Client: The target is a bacterial ferredoxin, and the site mixes small nonpolar side chains and cysteines with acidic groups and exposed backbone. How does an antibody Fv cover the greasy parts without leaving the polar ones stranded?
Target sequence: MAAKATILPENVSGRFSVNSECIDCDLCRQEAPANFTREKMKGYSYVSKQPANEAEQEQCEAALQTCPVDAIAKG
Starting design: VH: QVQLQQPGTELVNPGASLKMSCKTSGYTFIKYVMHWVKQTPGQGLEWIGAIIIVIDRISYSQKFKGKATLTTDTSSSTAYMQLSSLTSEDSAVYYCARKYNMGMGYWGQGTSVTVSS VL: QIVLTQSPSSLAVSVGEKVTLSCKSSQSLLQPDFGRIYLAWYQQKSGRSPKLLLHWGSTRFSGVPDRFTGSGSGTDFTLTISSVKAEDLAVYYCQQSMELPPTFGGGTKLEIK

Predicted structure:
Amino acid sequence: MAAKATILPENVSGRFSVNSECIDCDLCRQEAPANFTREKMKGYSYVSKQPANEAEQEQCEAALQTCPVDAIAKG
Amino acid sequence: QVQLQQPGTELVNPGASLKMSCKTSGYTFIKYVMHWVKQTPGQGLEWIGAIIIVIDRISYSQKFKGKATLTTDTSSSTAYMQLSSLTSEDSAVYYCARKYNMGMGYWGQGTSVTVSS
Amino acid sequence: QIVLTQSPSSLAVSVGEKVTLSCKSSQSLLQPDFGRIYLAWYQQKSGRSPKLLLHWGSTRFSGVPDRFTGSGSGTDFTLTISSVKAEDLAVYYCQQSMELPPTFGGGTKLEIK
């Protein structure tokens, strides 16, 4: 439910972020492993590093495209 | 090249069940949500439901709970929808559609279902 | 559930004319924390499946010509075709995914004179 979603607190500041609709499906961590990390106590993903180059940018874009609940935002 | 293949036409008797297929190719099946959509003449497009294949989580429109059942076979990269207790109101074109961002980016050609009355 | 109302229901224009199609939502489709618009537009030609044109309100899908543009925010949205071609004969649908169930507008039929 996009209207009630909030940005997860572990995200580092920057272009990409994960919100509270994340369902812990692991797809974003597979697409952009340098940029998304699992918060293992609460069981969701967050952005641990903003993309540092064009390859990581494309991987983060792919993660955004494939997220099944649209929990990844780009600012 | 992403492709979703559906059988073209199904003629079925009232009261029967029908299981239709959506055979996919050109992408990693488990990675993407599969939607199912009904289209009737003059009534437009209605979402039936979707499956998040990677975790086997299914959502149904309230209207289609008890009517439609969504399944997958990951070994053949195929999604299925079964419609039960068919009536003339179920006559429609049924699409499978793969998620792309917040929309439905790739569509099958549709299965035209006619329930004889 | 969110109702999408499209207008006009049909229209006919000449090749080269600018066309503006309206989609109005019963609830906001703008997610306030992310600034995202949960609206997509589809083109459906007779006898064919829908084809994604725009998503996130105004972002073109791959291969969609730049004469198709989307605008609007909140509840009022517009699909604009800057210079209509004969091949643009179709029904155009808007669709929201702000809330489950995703819903579609009733469509606008575009005819070419």

Consultant: In the starting model, the heavy chain covers the target's Ile23 to Glu31 region and Gln65 to Pro68, while the light chain takes the N-terminal stretch and Ile72 to Ala73. They meet at target Asp70. All structures and binding effects here are computed, not measured. Numbering runs sequentially along each chain.

Client: What does light p.Asp33Tyr do, in CDR-L1?

Consultant: Predicted binding is essentially unchanged, so the starting sequence remains the working design. The aspartate only grazes target Ala5, Thr6 and Ile7. Tyrosine rests against Ile7, but that contact brings no evident gain.

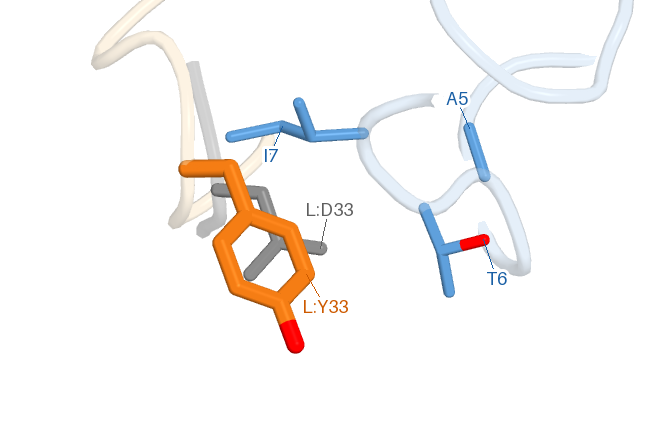
Light p.Asp33Tyr near target Ala5, Thr6 and Ile7, with the old side chain gray, the new one orange and the target's residues blue. Dashes in these pictures mark polar contacts in a single prediction; the text follows the consensus of the predictions, so the two can differ.

Client: And light p.Tyr38Phe, in the same loop?

Consultant: Predicted affinity is much higher, and this becomes the working design. The ring keeps its contact with target Ala2 and now also lies against target Asp70. Light Arg36 gains a hydrogen bond to the Asp70 backbone, though light Gln31 loses its bond to the target's Ala5 backbone. A hydroxyl is costly to bury without a partner, so removing it may let the loop settle closer.

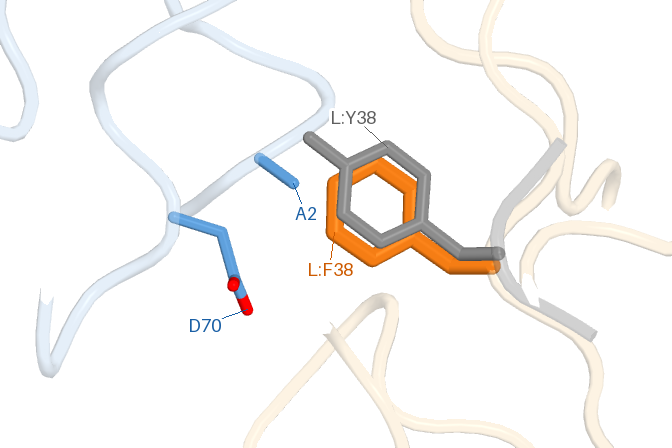
Light p.Tyr38Phe with target Ala2 and Asp70.

Client: What about light p.Phe34Tyr?

Consultant: It ranks lower and is dropped. This CDR-L1 phenylalanine spreads across target Ala5, Thr6, Ile7, Asn19 and Ala73. Tyrosine adds a hydrogen bond to target Ser17 but leaves Ala5 and Thr6, and the new bond apparently fails to repay the lost coverage.

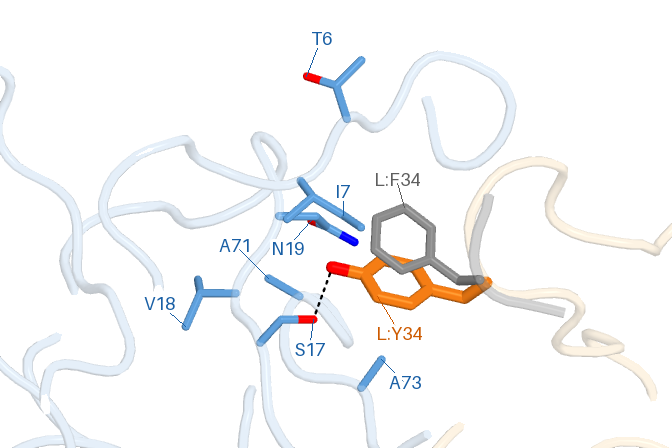
Light p.Phe34Tyr among target Thr6, Ile7, Ser17, Asn19 and Ala73.

Client: How does light p.Arg36Leu fare?

Consultant: The modelled interaction gets much weaker, so arginine stays. It hydrogen-bonds to the backbone of target Asp70 and Ile72 while leaning on Ala73. Leucine preserves the Ala73 contact, but its side chain has no donor to offer backbone carbonyls, which probably explains the loss.

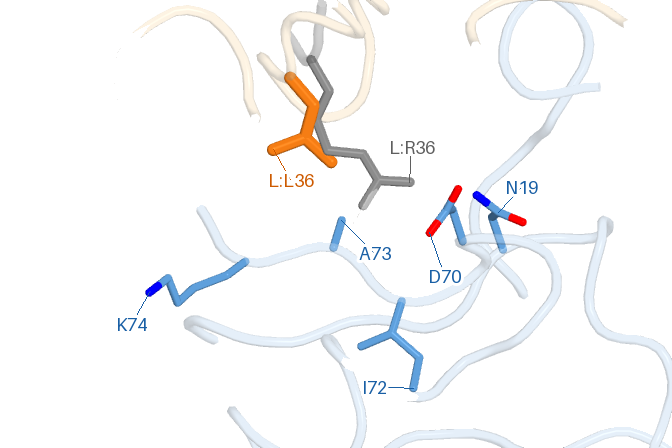
Light p.Arg36Leu with target Asp70, Ile72 and Ala73.

Client: What happens in CDR-H3 with heavy p.Tyr100Asn?

Consultant: Predicted binding is sharply reduced, and the mutation is discarded. Tyrosine lies against target Gln65, whereas the asparagine variant cannot be placed on the target with confidence. The broad ring may support both that contact and the loop's shape, but there is no reliable structure to confirm it.

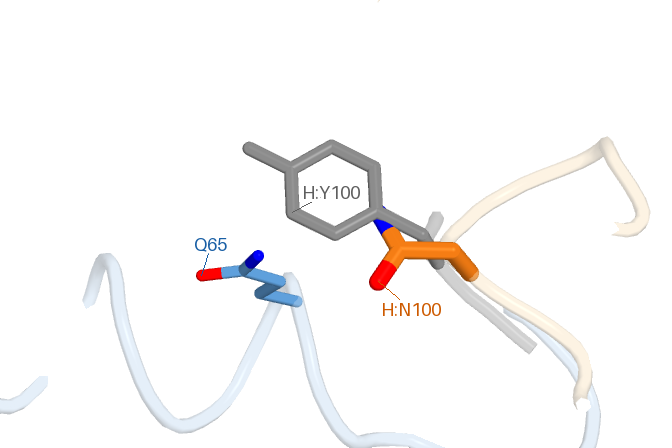
Heavy p.Tyr100Asn beside target Gln65.

Client: And heavy p.Tyr32His, in CDR-H1?

Consultant: This step ranks higher and is carried forward. Either ring sits against target Thr66, and with histidine the neighbouring heavy Lys31 picks up packing against target Leu27 relative to the previous working design. The smaller ring may let the loop seat better, although the contacts offer only that clue.

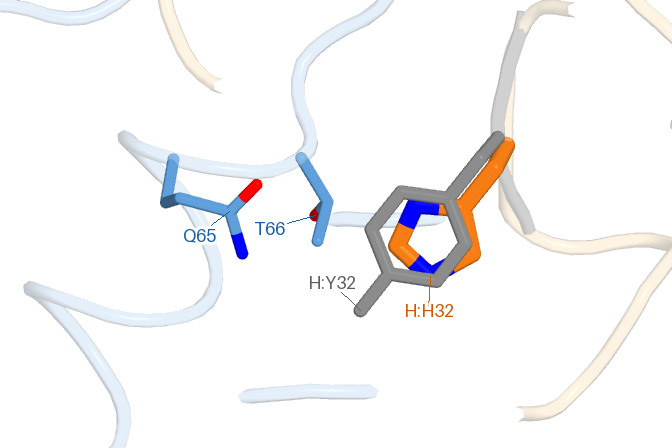
Heavy p.Tyr32His near target Gln65 and Thr66.

Client: What about its neighbour, heavy p.Val33Trp?

Consultant: Predicted affinity is far lower, so valine is retained. Valine rests on target Pro68, while tryptophan yields no dependable model of the complex. The likeliest inference is that an indole is too bulky for this space.

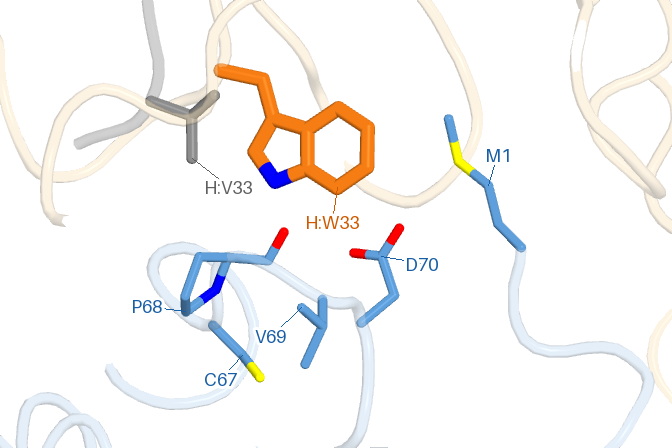
Heavy p.Val33Trp with target Met1, Cys67, Pro68, Val69 and Asp70.

Client: How about heavy p.Met102Asn together with light p.Met98Leu?

Consultant: Predicted binding is improved, and both join the working design. Heavy position 102, in CDR-H3, only brushes target Asp70 with either residue. Light position 98, in CDR-L3, covers target Ala2 and Ala3 before and after.

The visible shifts are in CDR-L1. Light Phe34 gains packing on target Ala5 and Thr6, and light Gln31 trades packing on target Ala2 for a hydrogen bond to its backbone. Light Asp33 gives up its contact with target Ala5 and its bond to Asn19. Because the mutations arrive together, neither can take the credit alone.

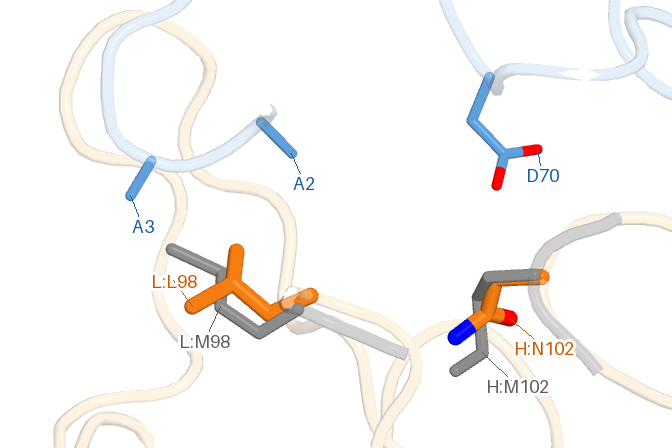
Light p.Met98Leu and heavy p.Met102Asn with target Ala2, Ala3 and Asp70.

Client: And heavy p.Ile52Val combined with light p.Phe34Leu?

Consultant: The modelled interaction gets weaker, and neither is kept. In CDR-H2, valine holds the isoleucine's contact with target Pro68 and adds Ile23, which heavy Arg57 now touches too. Light Leu34 keeps target Ile7 and Asn19 but loses Ala5, Thr6 and Ala73. That shrunken footprint is a plausible cause, though this step cannot separate the mutations.

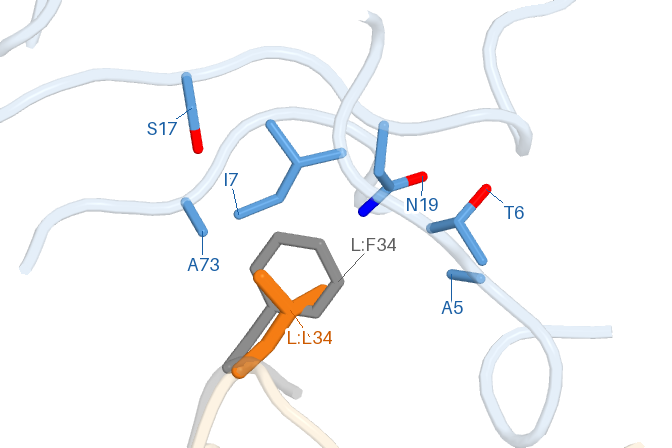
Light p.Phe34Leu with target Ala5, Thr6, Ile7, Asn19 and Ala73.

Client: What does light p.Phe38Tyr do at this point?

Consultant: It ranks far lower, so phenylalanine remains. With the hydroxyl restored, the ring still meets target Ala2 but leaves Asp70, and light Phe34 slips off target Ala5 and Thr6. The preference for phenylalanine thus holds in a changed background, suggesting that the hydroxyl itself fits poorly.

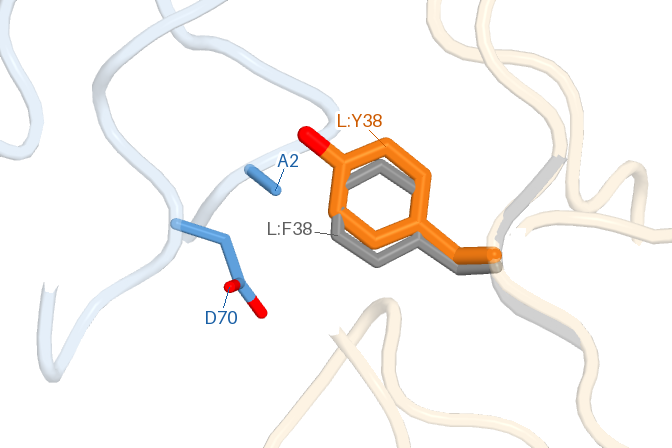
Light p.Phe38Tyr beside target Ala2 and Asp70.

Client: How does light p.Arg36Tyr compare?

Consultant: Predicted affinity is lower, and the working design stands. Tyrosine touches target Ala73 and Lys74 and hydrogen-bonds to the Lys74 backbone, but arginine's bonds to the target's Asp70 and Ile72 backbone are gone. Light Gln31 gains a bond to the target's Ala5 backbone, while light Phe34 exchanges target Ala5 and Thr6 for Ala71. These substitute contacts seem to compensate only partly.

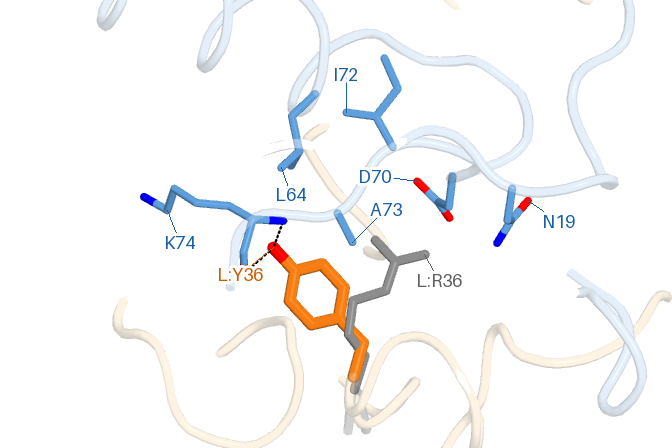
Light p.Arg36Tyr with target Asp70, Ile72, Ala73 and Lys74.

Client: What about heavy p.Ile55Leu, in CDR-H2?

Consultant: It ranks about level, and isoleucine stays. Both isomers rest on target Cys25, and leucine also reaches Ile23. The position seems to accept either shape of nonpolar side chain.

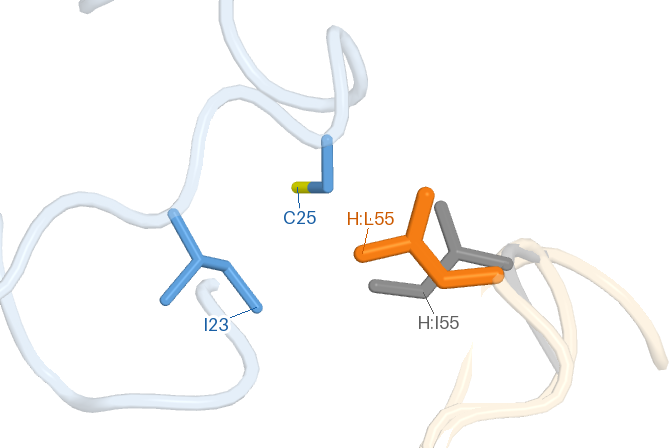
Heavy p.Ile55Leu near target Ile23 and Cys25.

Client: And light p.Gln31Glu?

Consultant: Predicted binding is reduced, so this is set aside. Glutamine hydrogen-bonds to the target's Ala2 backbone, whereas glutamate merely leans on Ala2 and bonds to target Asn19. Light Asp33 regains its contacts with target Ala5 and Asn19, and light Phe34 shifts from target Ala5 and Thr6 to Ser17. A carboxylate cannot donate to a backbone carbonyl as an amide can, which may be why the loop rearranges.

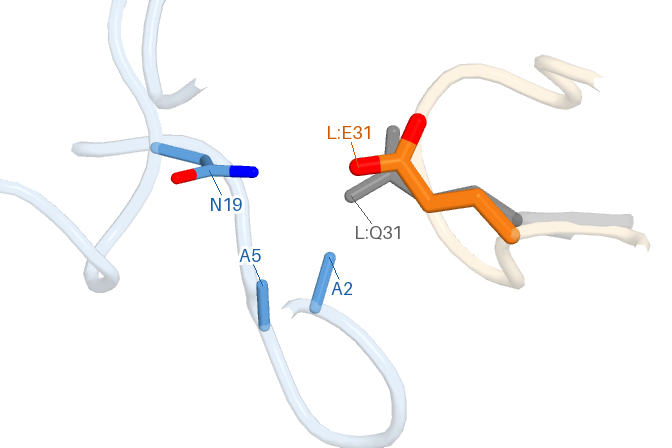
Light p.Gln31Glu with target Ala2, Ala5 and Asn19.

Client: What comes of light p.Arg36Pro?

Consultant: The modelled interaction gets far weaker, and arginine is again retained. Its bonds to the target's Asp70 and Ile72 backbone vanish along with the Ala73 packing, and proline makes no persistent contact in return. Light Phe34 also loses target Ala5 and Thr6, and light Phe38 loses target Ala2. Besides lacking a donor, proline probably distorts CDR-L1.

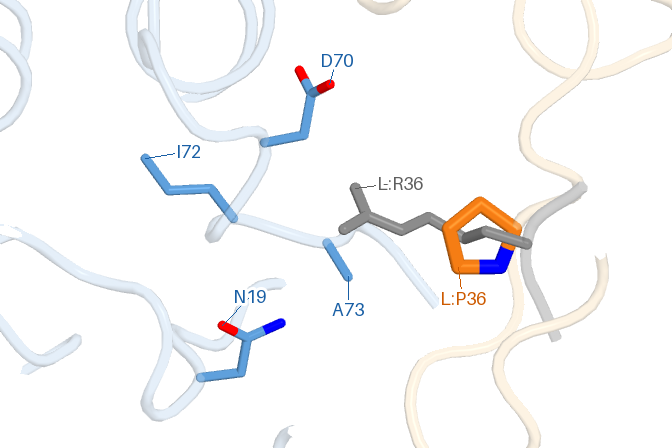
Light p.Arg36Pro near target Asn19, Asp70, Ile72 and Ala73.

Client: How about heavy p.Arg57Gln, in CDR-H2?

Consultant: Predicted affinity is much the same, so the mutation is not adopted. Either side chain only skims target Ile23, and the charge at this edge appears to matter little.

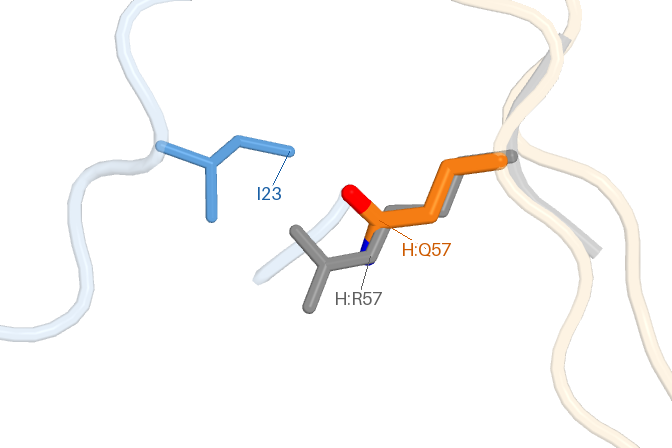
Heavy p.Arg57Gln beside target Ile23.

Client: And heavy p.Val33Ala?

Consultant: Predicted binding is about unchanged, and valine stays. Alanine scarcely reaches target Pro68, yet loosening that contact has no clear cost. Taken with the tryptophan result, this suggests that avoiding bulk matters more here than filling the space.

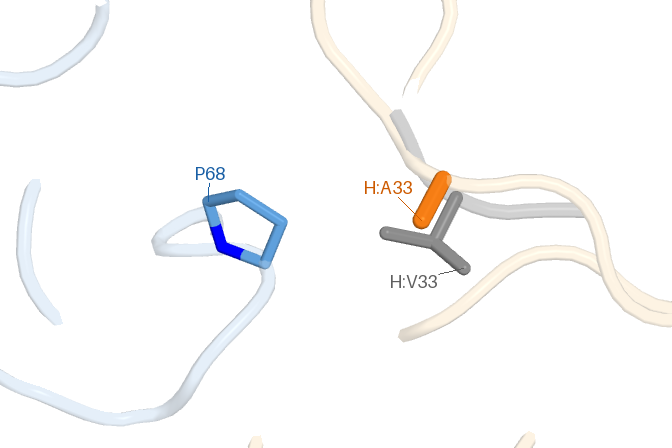
Heavy p.Val33Ala beside target Pro68.

Client: Which design comes out best overall?

Consultant: The one carrying heavy p.Tyr32His and p.Met102Asn with light p.Tyr38Phe and p.Met98Leu. It ranks far higher than the start and its interface is modelled with confidence, though real binding remains unknown.
Final design: VH: QVQLQQPGTELVNPGASLKMSCKTSGYTFIKHVMHWVKQTPGQGLEWIGAIIIVIDRISYSQKFKGKATLTTDTSSSTAYMQLSSLTSEDSAVYYCARKYNNGMGYWGQGTSVTVSS VL: QIVLTQSPSSLAVSVGEKVTLSCKSSQSLLQPDFGRIFLAWYQQKSGRSPKLLLHWGSTRFSGVPDRFTGSGSGTDFTLTISSVKAEDLAVYYCQQSLELPPTFGGGTKLEIK

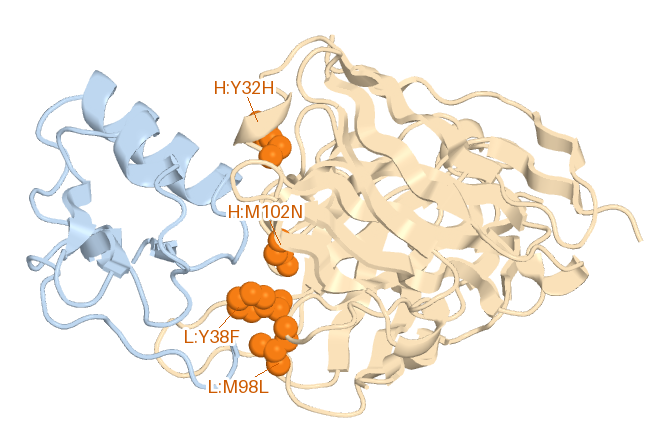
The whole final complex, with the target pale blue, the binder pale orange and the side chains that differ from the start as orange spheres.

Client: So what does this target want from a binder?

Consultant: The predictions favor a CDR-L1 that combines plain aromatic rings with well-placed hydrogen-bond donors. Light Phe38 covers target Ala2 and Asp70, and light Phe34 spans target Ala5 to Ile7, Asn19 and Ala73. Light Arg36 bonds to the target's Asp70 and Ile72 backbone, and light Gln31 to that of Ala2.

On the heavy chain, they favor Tyr100 against target Gln65, histidine over tyrosine at position 32 against target Thr66, and a small side chain at position 33 by target Pro68. Heavy Asn102 and light Leu98 are favored as a pair. The model also shows salt bridges from heavy Lys31 to target Glu31 and from heavy Lys99 to target Asp70, but no step tests them. Light position 33 and heavy positions 55 and 57 tolerate the substitutions tried.

The predictions argue against hydroxyls on the rings at light 34 and 38, an acid at light 31, replacing light Arg36, bulk at heavy 33 and shrinking heavy Tyr100 to asparagine. Here a new contact is not in itself a predicted gain, especially when it comes at the expense of backbone hydrogen bonds or broad ring packing.